# Editing a minibinder against a phosphodiesterase GAF domain

The target is the GAF domain of mouse cGMP-dependent 3',5'-cyclic phosphodiesterase.

Target sequence: ATSLQLKVLQYLQQETQATHCCLLLVSEDNLQLSCKVIGDKVLGEEVSFPLTMGRLGQVVEDKQCIQLKDLTSDDVQQLQNMLGCELQAMLCVPVISRATDQVVALACAFNKLGGDFPTSSFTDEDEHVIQHCFHYTG

Starting binder sequence: PELEEAVEEWHEFVLTGNGDDSLEEIKDLLRRLERLVRKVSDEDDRYHLSLMIKLIRDFIEEEEQQ

The predicted pose of the binder on its target:
């Protein structure tokens, strides 16, 4: 069955020109990030990352959007293992609950479509697209 | 507060990956968002709500075509 999450991820993939998009959900104990869906594919088994490692864990605390250049080598290796391909570009946007003011997920886009642009990276407009998909500004 | 509750429900549906069993709940949420967006004056908020509505409509349309 199709889920709303898949529709949202497909939309983000199209609008940011990303080859993959996913949501990394913050566990209730704030110790892990998990993912069941990448792009239009539901993973056979959930992938988990510990928040105690690397820059991805720090996003939960500082609430800053980050790009590939900000990641540690451990972050990059973990993401490449999840994706099954080389990570050439990345944008990570924290999804924040207005009720709790806590990060509940990381919305991520990976690698720009286009094929022939080895230096392509995500733009401020791409960040804006993801922000508007998840945040009511009030 | 009614608007904030609807937005929180949208987030829950997206983050939890709800399946077919929640289609009627999603349709109910759509009807509420469509009513509420007419009351919002802020341009950025209206853009956000309109996007949420569009994505819900696209989801429902595909589900009903299966």
């Amino acid at each position: 069955a199709t889920s709303l999450q898949l529709k949202v991820l497909q939309y983000l993939q199209q609008e940011t020109q990303a080859t993959h998009c996913c949501l990394l959900l913050v566990s209730e104990d704030n110790l892990q990030l998990s993912c069941k869906v990448i792009g239009d594919k539901v993973l056979g088994e959930e992938v988990s990352f510990p928040l105690t490692m690397g820059r991805l864990g720090q996003v939960v605390e500082d609430k800053q959007c980050i790009q590939l250049k900000d990641l540690t080598s451990d972050d990059v290796q973990q993401l490449q293992n999840m994706l099954g391909c080389e990570l050439q570009a990345m944008l990570c946007v924290p999804v924040i609950s207005r009720a709790t003011d806590q990060v509940v997920a990381l919305a991520c886009a990976f690698n720009k479509l286009g094929g022939d642009f080895p230096t392509s990276s995500f733009t401020d407009e791409d960040e804006h697209v993801i922000q508007h998909c998840f945040h009511y500004t009030g | 507060p009614e608007l904030e509750e609807a937005v929180e429900e949208w987030h829950e549906f997206v983050l939890t990956g709800n399946g077919d069993d929640s289609l009627e709940e999603i349709k109910d949420l759509l009807r509420r968002l469509e009513r509420l967006v007419r009351k919002v004056s802020d341009e950025d908020d209206r853009y956000h709500l309109s996007l949420m509505i569009k994505l819900i409509r696209d989801f429902i349309e595909e589900e009903e075509q299966q």

All structures and binding outcomes described here are computed predictions, not measurements.

## In and around the target's N-terminal helix

What happens when L15A shortens a side chain in the binder's first helix? The edit is predicted to impair binding, so the starting design remains the current lead. Leucine rests against target L25 and hydrogen-bonds through its backbone to target Q5, whereas alanine hardly reaches either. A methyl group is probably too small to cover this hydrophobic patch.

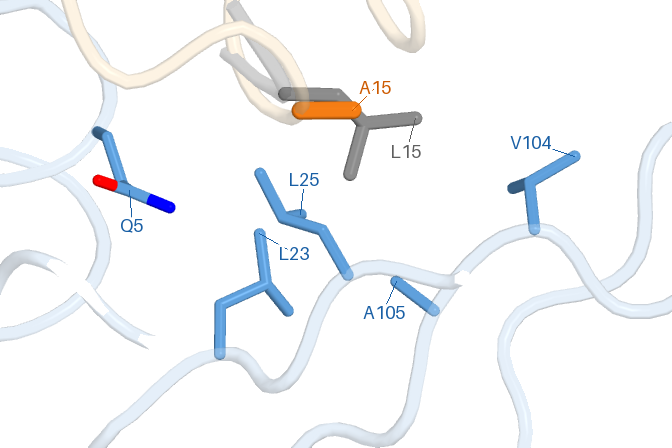
L15A beside target Q5, L23 and L25, with the old side chain gray, the new one orange and target residues blue. Here and below, any dashes link polar atoms that lie close in one sampled model; a bond that most other predictions lack is treated as absent in the text.

How does a larger side chain fare, with I56F in the third helix? It is computed to be unfavorable and is dropped. Both residues touch target L4, but binder W10 loses target L4 and V8, and binder F59 loses target T2. The rigid ring may crowd its neighbors out of position.

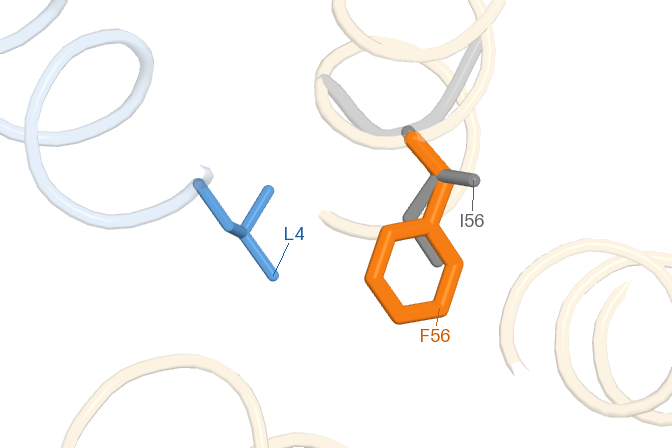
I56F next to target L4.

What does E62V do near the end of that helix? It is predicted to destabilize the complex. Glutamate forms a salt bridge with target K7, which valine only grazes. The lost charge pair is one possible cause, but β-branched valine also suits helices poorly, and this trial cannot separate the two.

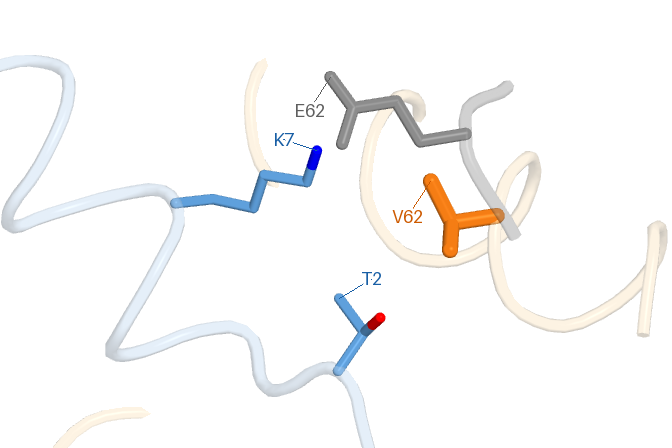
E62V with target T2 and K7.

And if that position stays acidic, as in E62D? Predicted binding is about the same, and the current lead keeps glutamate. Although shorter by a methylene group, aspartate still lies against target K7 and forms the salt bridge, perhaps because lysine is flexible enough to adjust.

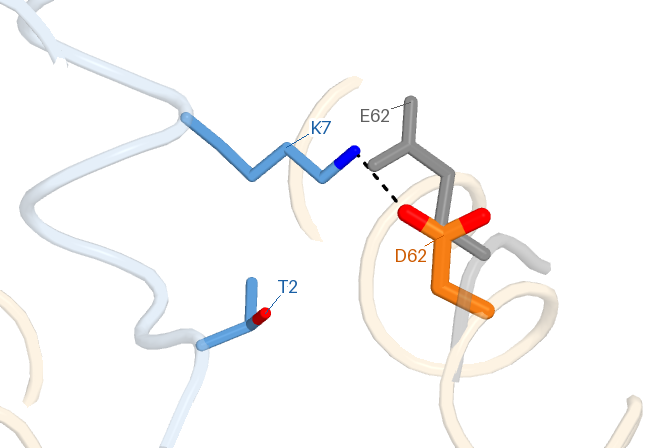
E62D with target T2 and K7.

How does the complex respond to L55F, midway along the third helix? The edit is predicted to impair binding. Phenylalanine retains leucine's contacts with target V8 and Y11 and adds C133. Yet despite some gains elsewhere, binder W10 parts from target L4, and binder F59 and E63 from target T2. As with I56F, extra bulk seems to disturb the surrounding fit.

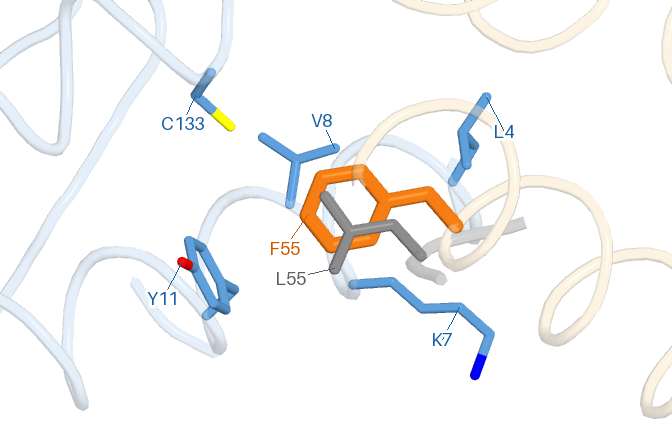
L55F among target V8, Y11 and C133.

## Target F134 and the rim of the interface

What comes of exchanging rings in the first helix with H11F? This is predicted to improve binding, and F11 enters the current lead. Histidine lies against target F134 and hydrogen-bonds to its backbone, while phenylalanine only brushes it, so the contacts do not explain the gain. A nonpolar ring may simply be better suited to the neighborhood of target V95, I96 and V104.

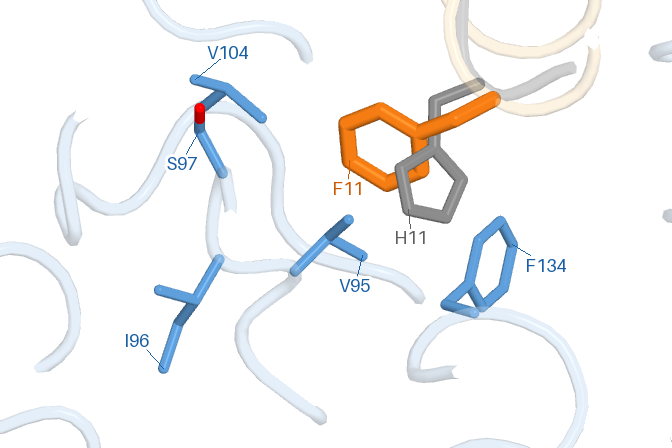
H11F near target V95, I96, V104 and F134.

Does G19P, in a binder loop, make a difference? The computed outcome is essentially unchanged, and glycine stays. Neither residue holds a steady contact with the target, although neighboring binder N18 loses touch with target S3. Proline restricts the backbone, but any stiffening brings no evident benefit here.

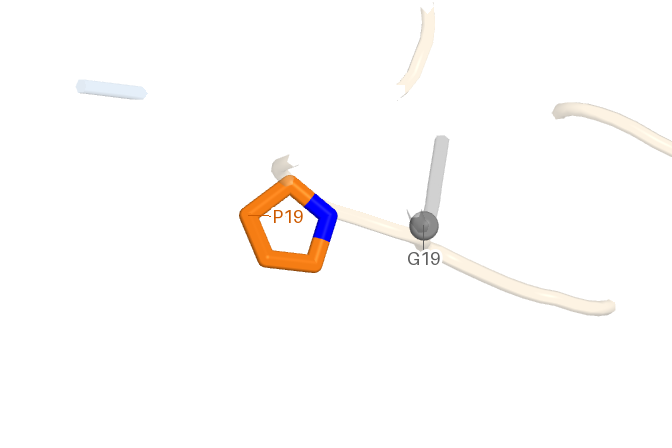
G19P, with the old binder overlaid on the new pose.

What about D58L, which trades a charge for a hydrophobic group in the third helix? It is computed to be unfavorable. Both side chains merely skim target K7, and contacts elsewhere shift in both directions, leaving the cause unclear. Leucine may be left exposed to water where aspartate is comfortable.

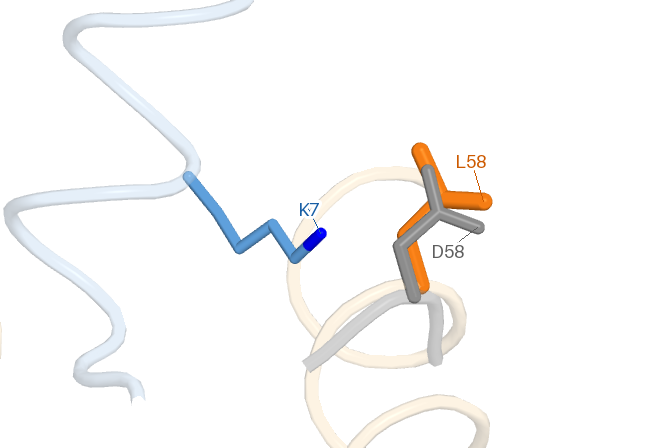
D58L beside target K7.

## The target's C-terminal stretch and neighboring surfaces

What follows when H48S removes a ring from the third helix? The edit is predicted to stabilize the complex and is carried forward. Histidine leans on target H132, H135 and Y136 and hydrogen-bonds to the H132 backbone. Serine gives up that packing but bonds to the backbones of both H132 and H135, while binder W10 gains a bond to the backbone of target C133. A small polar group plausibly lets this stretch sit closer.

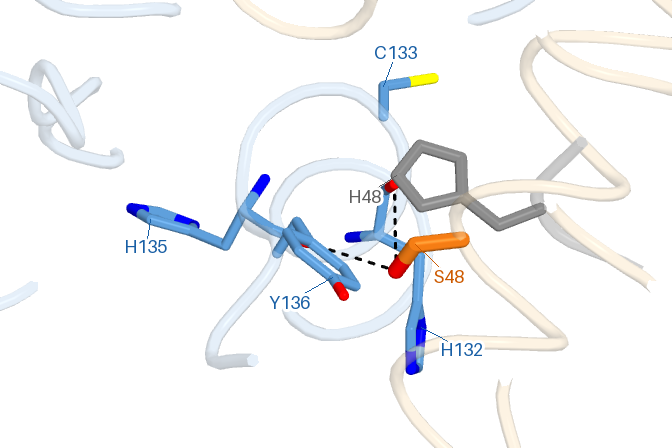
H48S with target H132, C133, H135 and Y136.

How does F11I/L15A/Y47R/L55I, spread over the first and third helices, compare? Predicted binding holds roughly level, and the set is not adopted. Binder I11 touches target V95 instead of F134, and A15 largely lets go of target Q5, L23 and L25. Binder R47 stays against target H132, while I55 reaches target K7 and V8 as well as Y11. Since L15A alone is computed to be unfavorable, gains and losses may be cancelling.

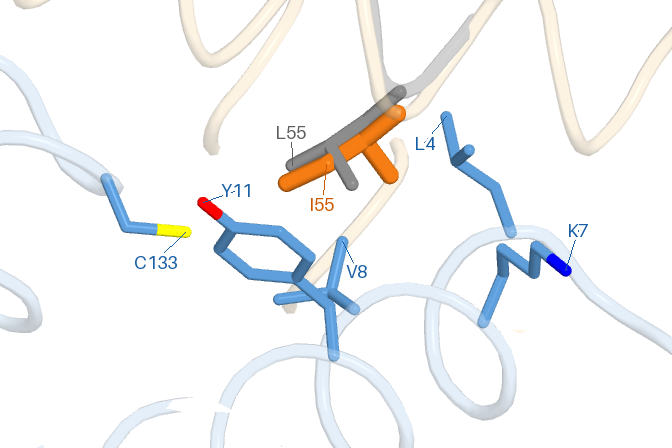
L55I, one edit of the set, near target K7, V8 and Y11.

What does one more carbon do in the first helix, with V7I? It has little effect on predicted binding, so valine remains. Both side chains sit against target Y136, and the added carbon finds no new partner.

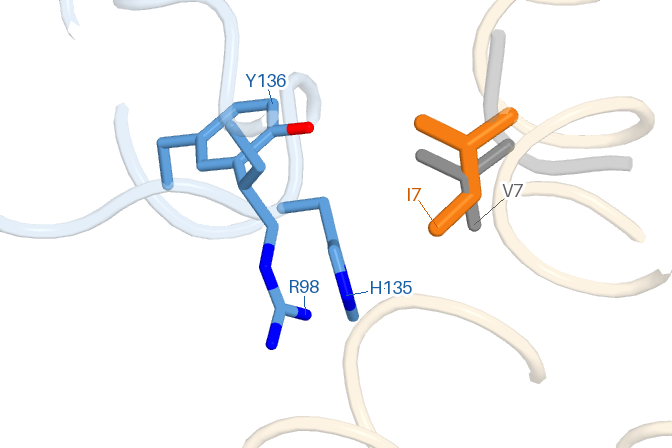
V7I near target R98, H135 and Y136.

Where does V7S/G19P/M52Q/E63Q take the design? The combination is predicted to improve binding and becomes the current lead. In the first helix, S7 keeps target Y136 and adds R98, while binder E4 and E8 reach target A99 and E8 bonds to target S97. In the third helix, where M52 scarcely meets target C133, Q52 hydrogen-bonds to that residue's backbone and to target Y136. Binder Q63 bonds to the backbone of target A1, and P19 has no steady partner. Glutamine's ability to both donate and accept hydrogen bonds may help, but no single edit can take the credit.

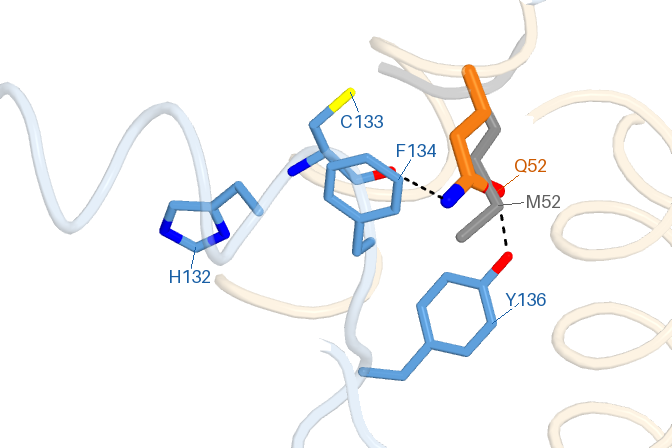
M52Q, one edit of the set, with target C133, F134 and Y136.

What if another glutamine goes one helical turn from binder Q52, through S48Q? This is predicted to impair binding severely. Serine hydrogen-bonds to target H132 and H135 and nestles against H132 and Y136, whereas glutamine retains only the bond to the H135 backbone. First-helix contacts with target R98, A99 and A105 vanish too. With serine outperforming both histidine and glutamine, space here appears tight.

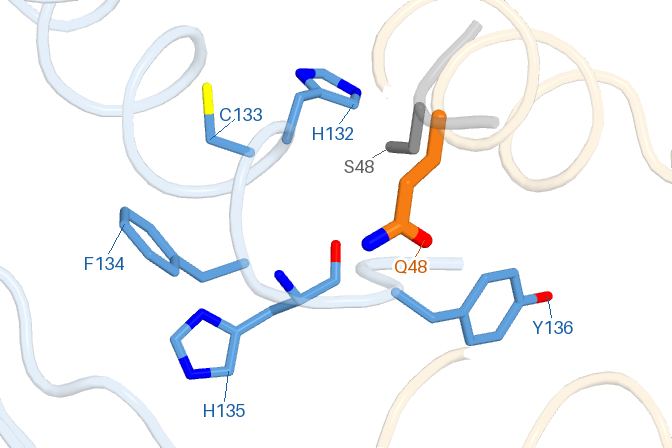
S48Q with target H132, H135 and Y136.

How does E4D/S7Y/L55F/D58E, which alters both contacting helices, turn out? It is computed to be strongly unfavorable. Binder D4 gains a salt bridge to target R98, F55 adds target V8 and C133, and E58 reaches target K7. However, binder Y7 trades target Y136 for H135, and binder L3 also loses Y136. The large rings may distort the fit, although the blame cannot be divided among the edits.

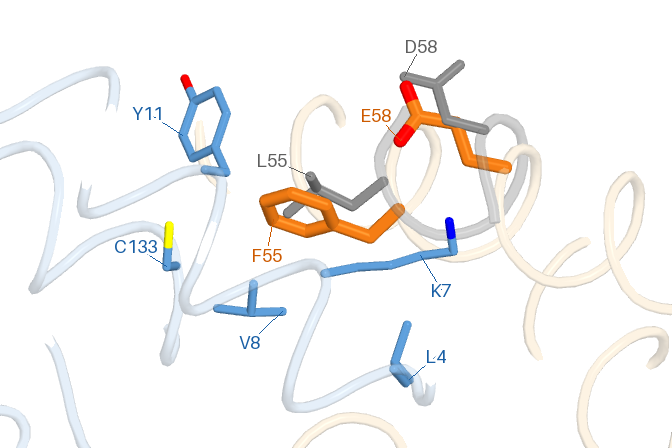
L55F and D58E near target K7, V8, Y11 and C133.

What is the effect of A6S/E8M/L49V/F59L on the same helices? The set is predicted to destabilize the complex greatly. Binder M8 touches target G138 in place of glutamate's hydrogen bond to S97 and contact with A99, and binder S6 loses alanine's faint touch on target Y136. The smaller V49 and L59 keep their partners. Binder E4 and S7 also leave target R98, suggesting that release of this target loop contributes, though no edit is isolated.

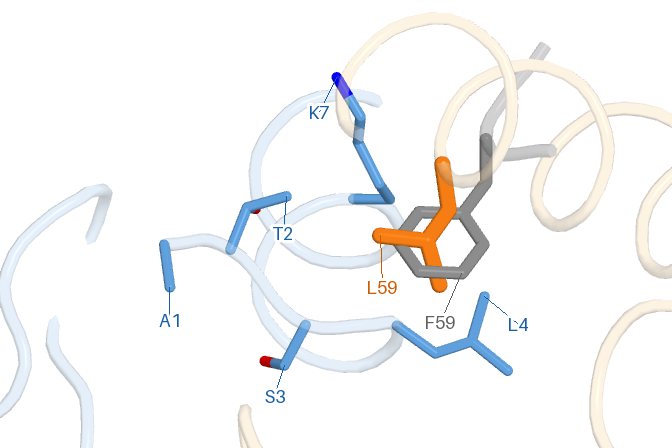
F59L, one edit of the set, beside target T2, S3, L4 and K7.

## Around the ends of the binder's third helix

What happens when F59W enlarges a ring late in the third helix? Computed binding barely moves, and phenylalanine is retained. Tryptophan still covers target S3, L4 and K7 and hydrogen-bonds to the backbone of T2. That gain may be offset as binder E62 and Q63 lose their bonds to target A1.

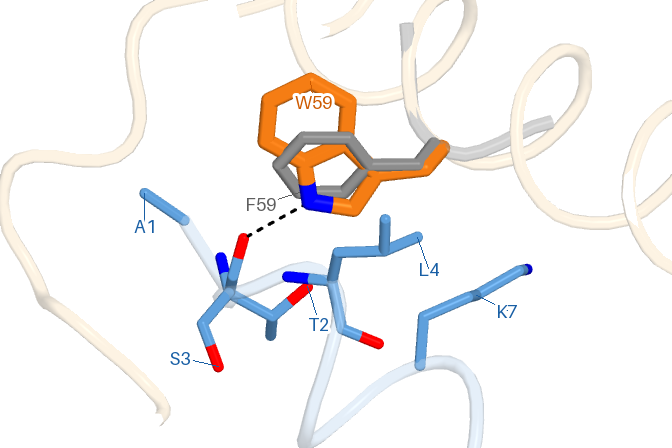
F59W with target A1, T2, S3, L4 and K7.

What does Y47R do on its own, early in that helix? It is computed to be about neutral and is not kept. Arginine preserves tyrosine's contact with target H132 and adds a salt bridge to target E125. Surface charge pairs often yield little because water already solvates both partners, which may be the case here.

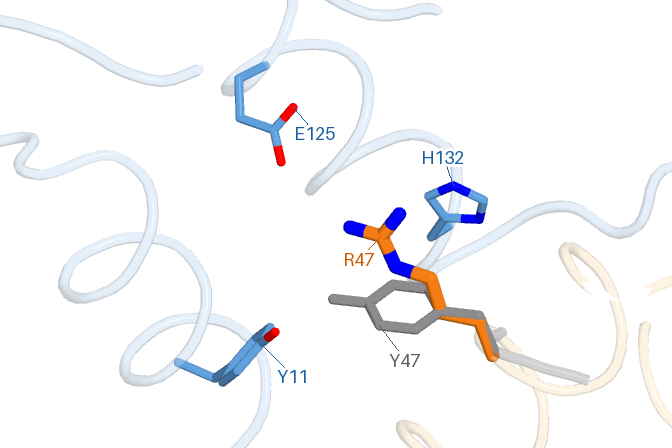
Y47R with target Y11, E125 and H132.

How does the current lead take E62A? Predicted binding is much the same, so glutamate stays. Alanine forfeits the salt bridge with target K7, and binder positions 62 and 63 both lose their bonds to target A1. These contacts therefore look dispensable. Since alanine suits helices, the E62V penalty may reflect valine's shape, although that trial starts from a different design.

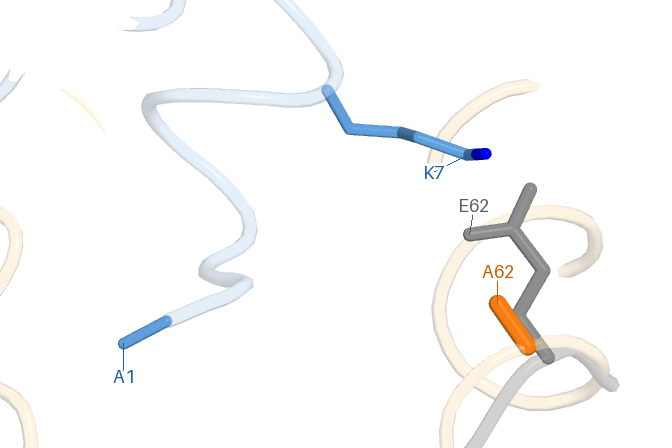
E62A with target A1 and K7.

What results from the more hydrophobic surface of S7L/F11W/D45F/Q63V? It is predicted to impair binding sharply and is discarded. Early in the third helix, D45 hydrogen-bonds to target T137 and G138, whereas F45 only rests on target H135. Binder W11 keeps target V95 and gains Y136 but loses I96, S97, V104 and F134. Binder L7 loses target R98, and V63 loses target A1. Both broken hydrogen bonds and poorer packing could contribute.

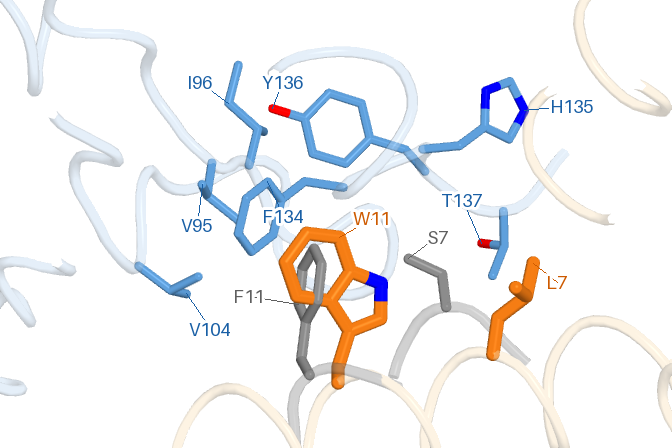
F11W and S7L near target V95, I96, V104, F134 and Y136.

## The whole interface

The best design carries V7S/H11F/G19P/H48S/M52Q/E63Q. Together these edits are predicted to improve binding greatly over the start, and the interface is modelled with confidence.

Final binder sequence: PELEEASEEWFEFVLTGNPDDSLEEIKDLLRRLERLVRKVSDEDDRYSLSLQIKLIRDFIEEQEQQ

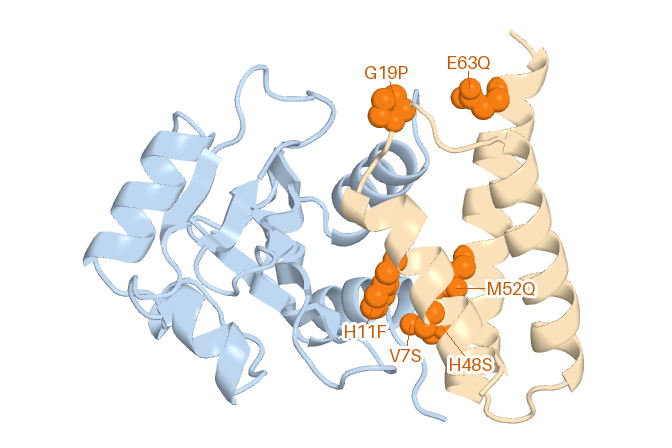
The final complex, with the target pale blue, the binder pale orange and side chains that differ from the start shown as orange spheres.

The predictions favor a closely fitted hydrophobic center. Binder F11 lies among target V95, I96, V104 and F134, and L15 reaches target L23, V104 and A105. Binder W10, V14, L51, L55, I56 and F59 cover the target's N-terminal helix, with aliphatic side chains preferred over phenylalanine at 55 and 56 and either phenylalanine or tryptophan accepted at 59.

Along target H132 to G138, they favor polar groups that can reach the backbone. The clearest case is a small serine at binder position 48. Binder D45 and Q52 fit the same pattern, and E8 bonds to target S97 nearby, though the evidence for these comes from combined edits. Binder L3, S7 and L49 help enclose target Y136.

Salt bridges from binder positions 47 and 62 appear to add little. The changes to avoid, by these predictions, are extra bulk at binder positions 48, 55 and 56, alanine alone at 15, leucine at 58 and valine at 62.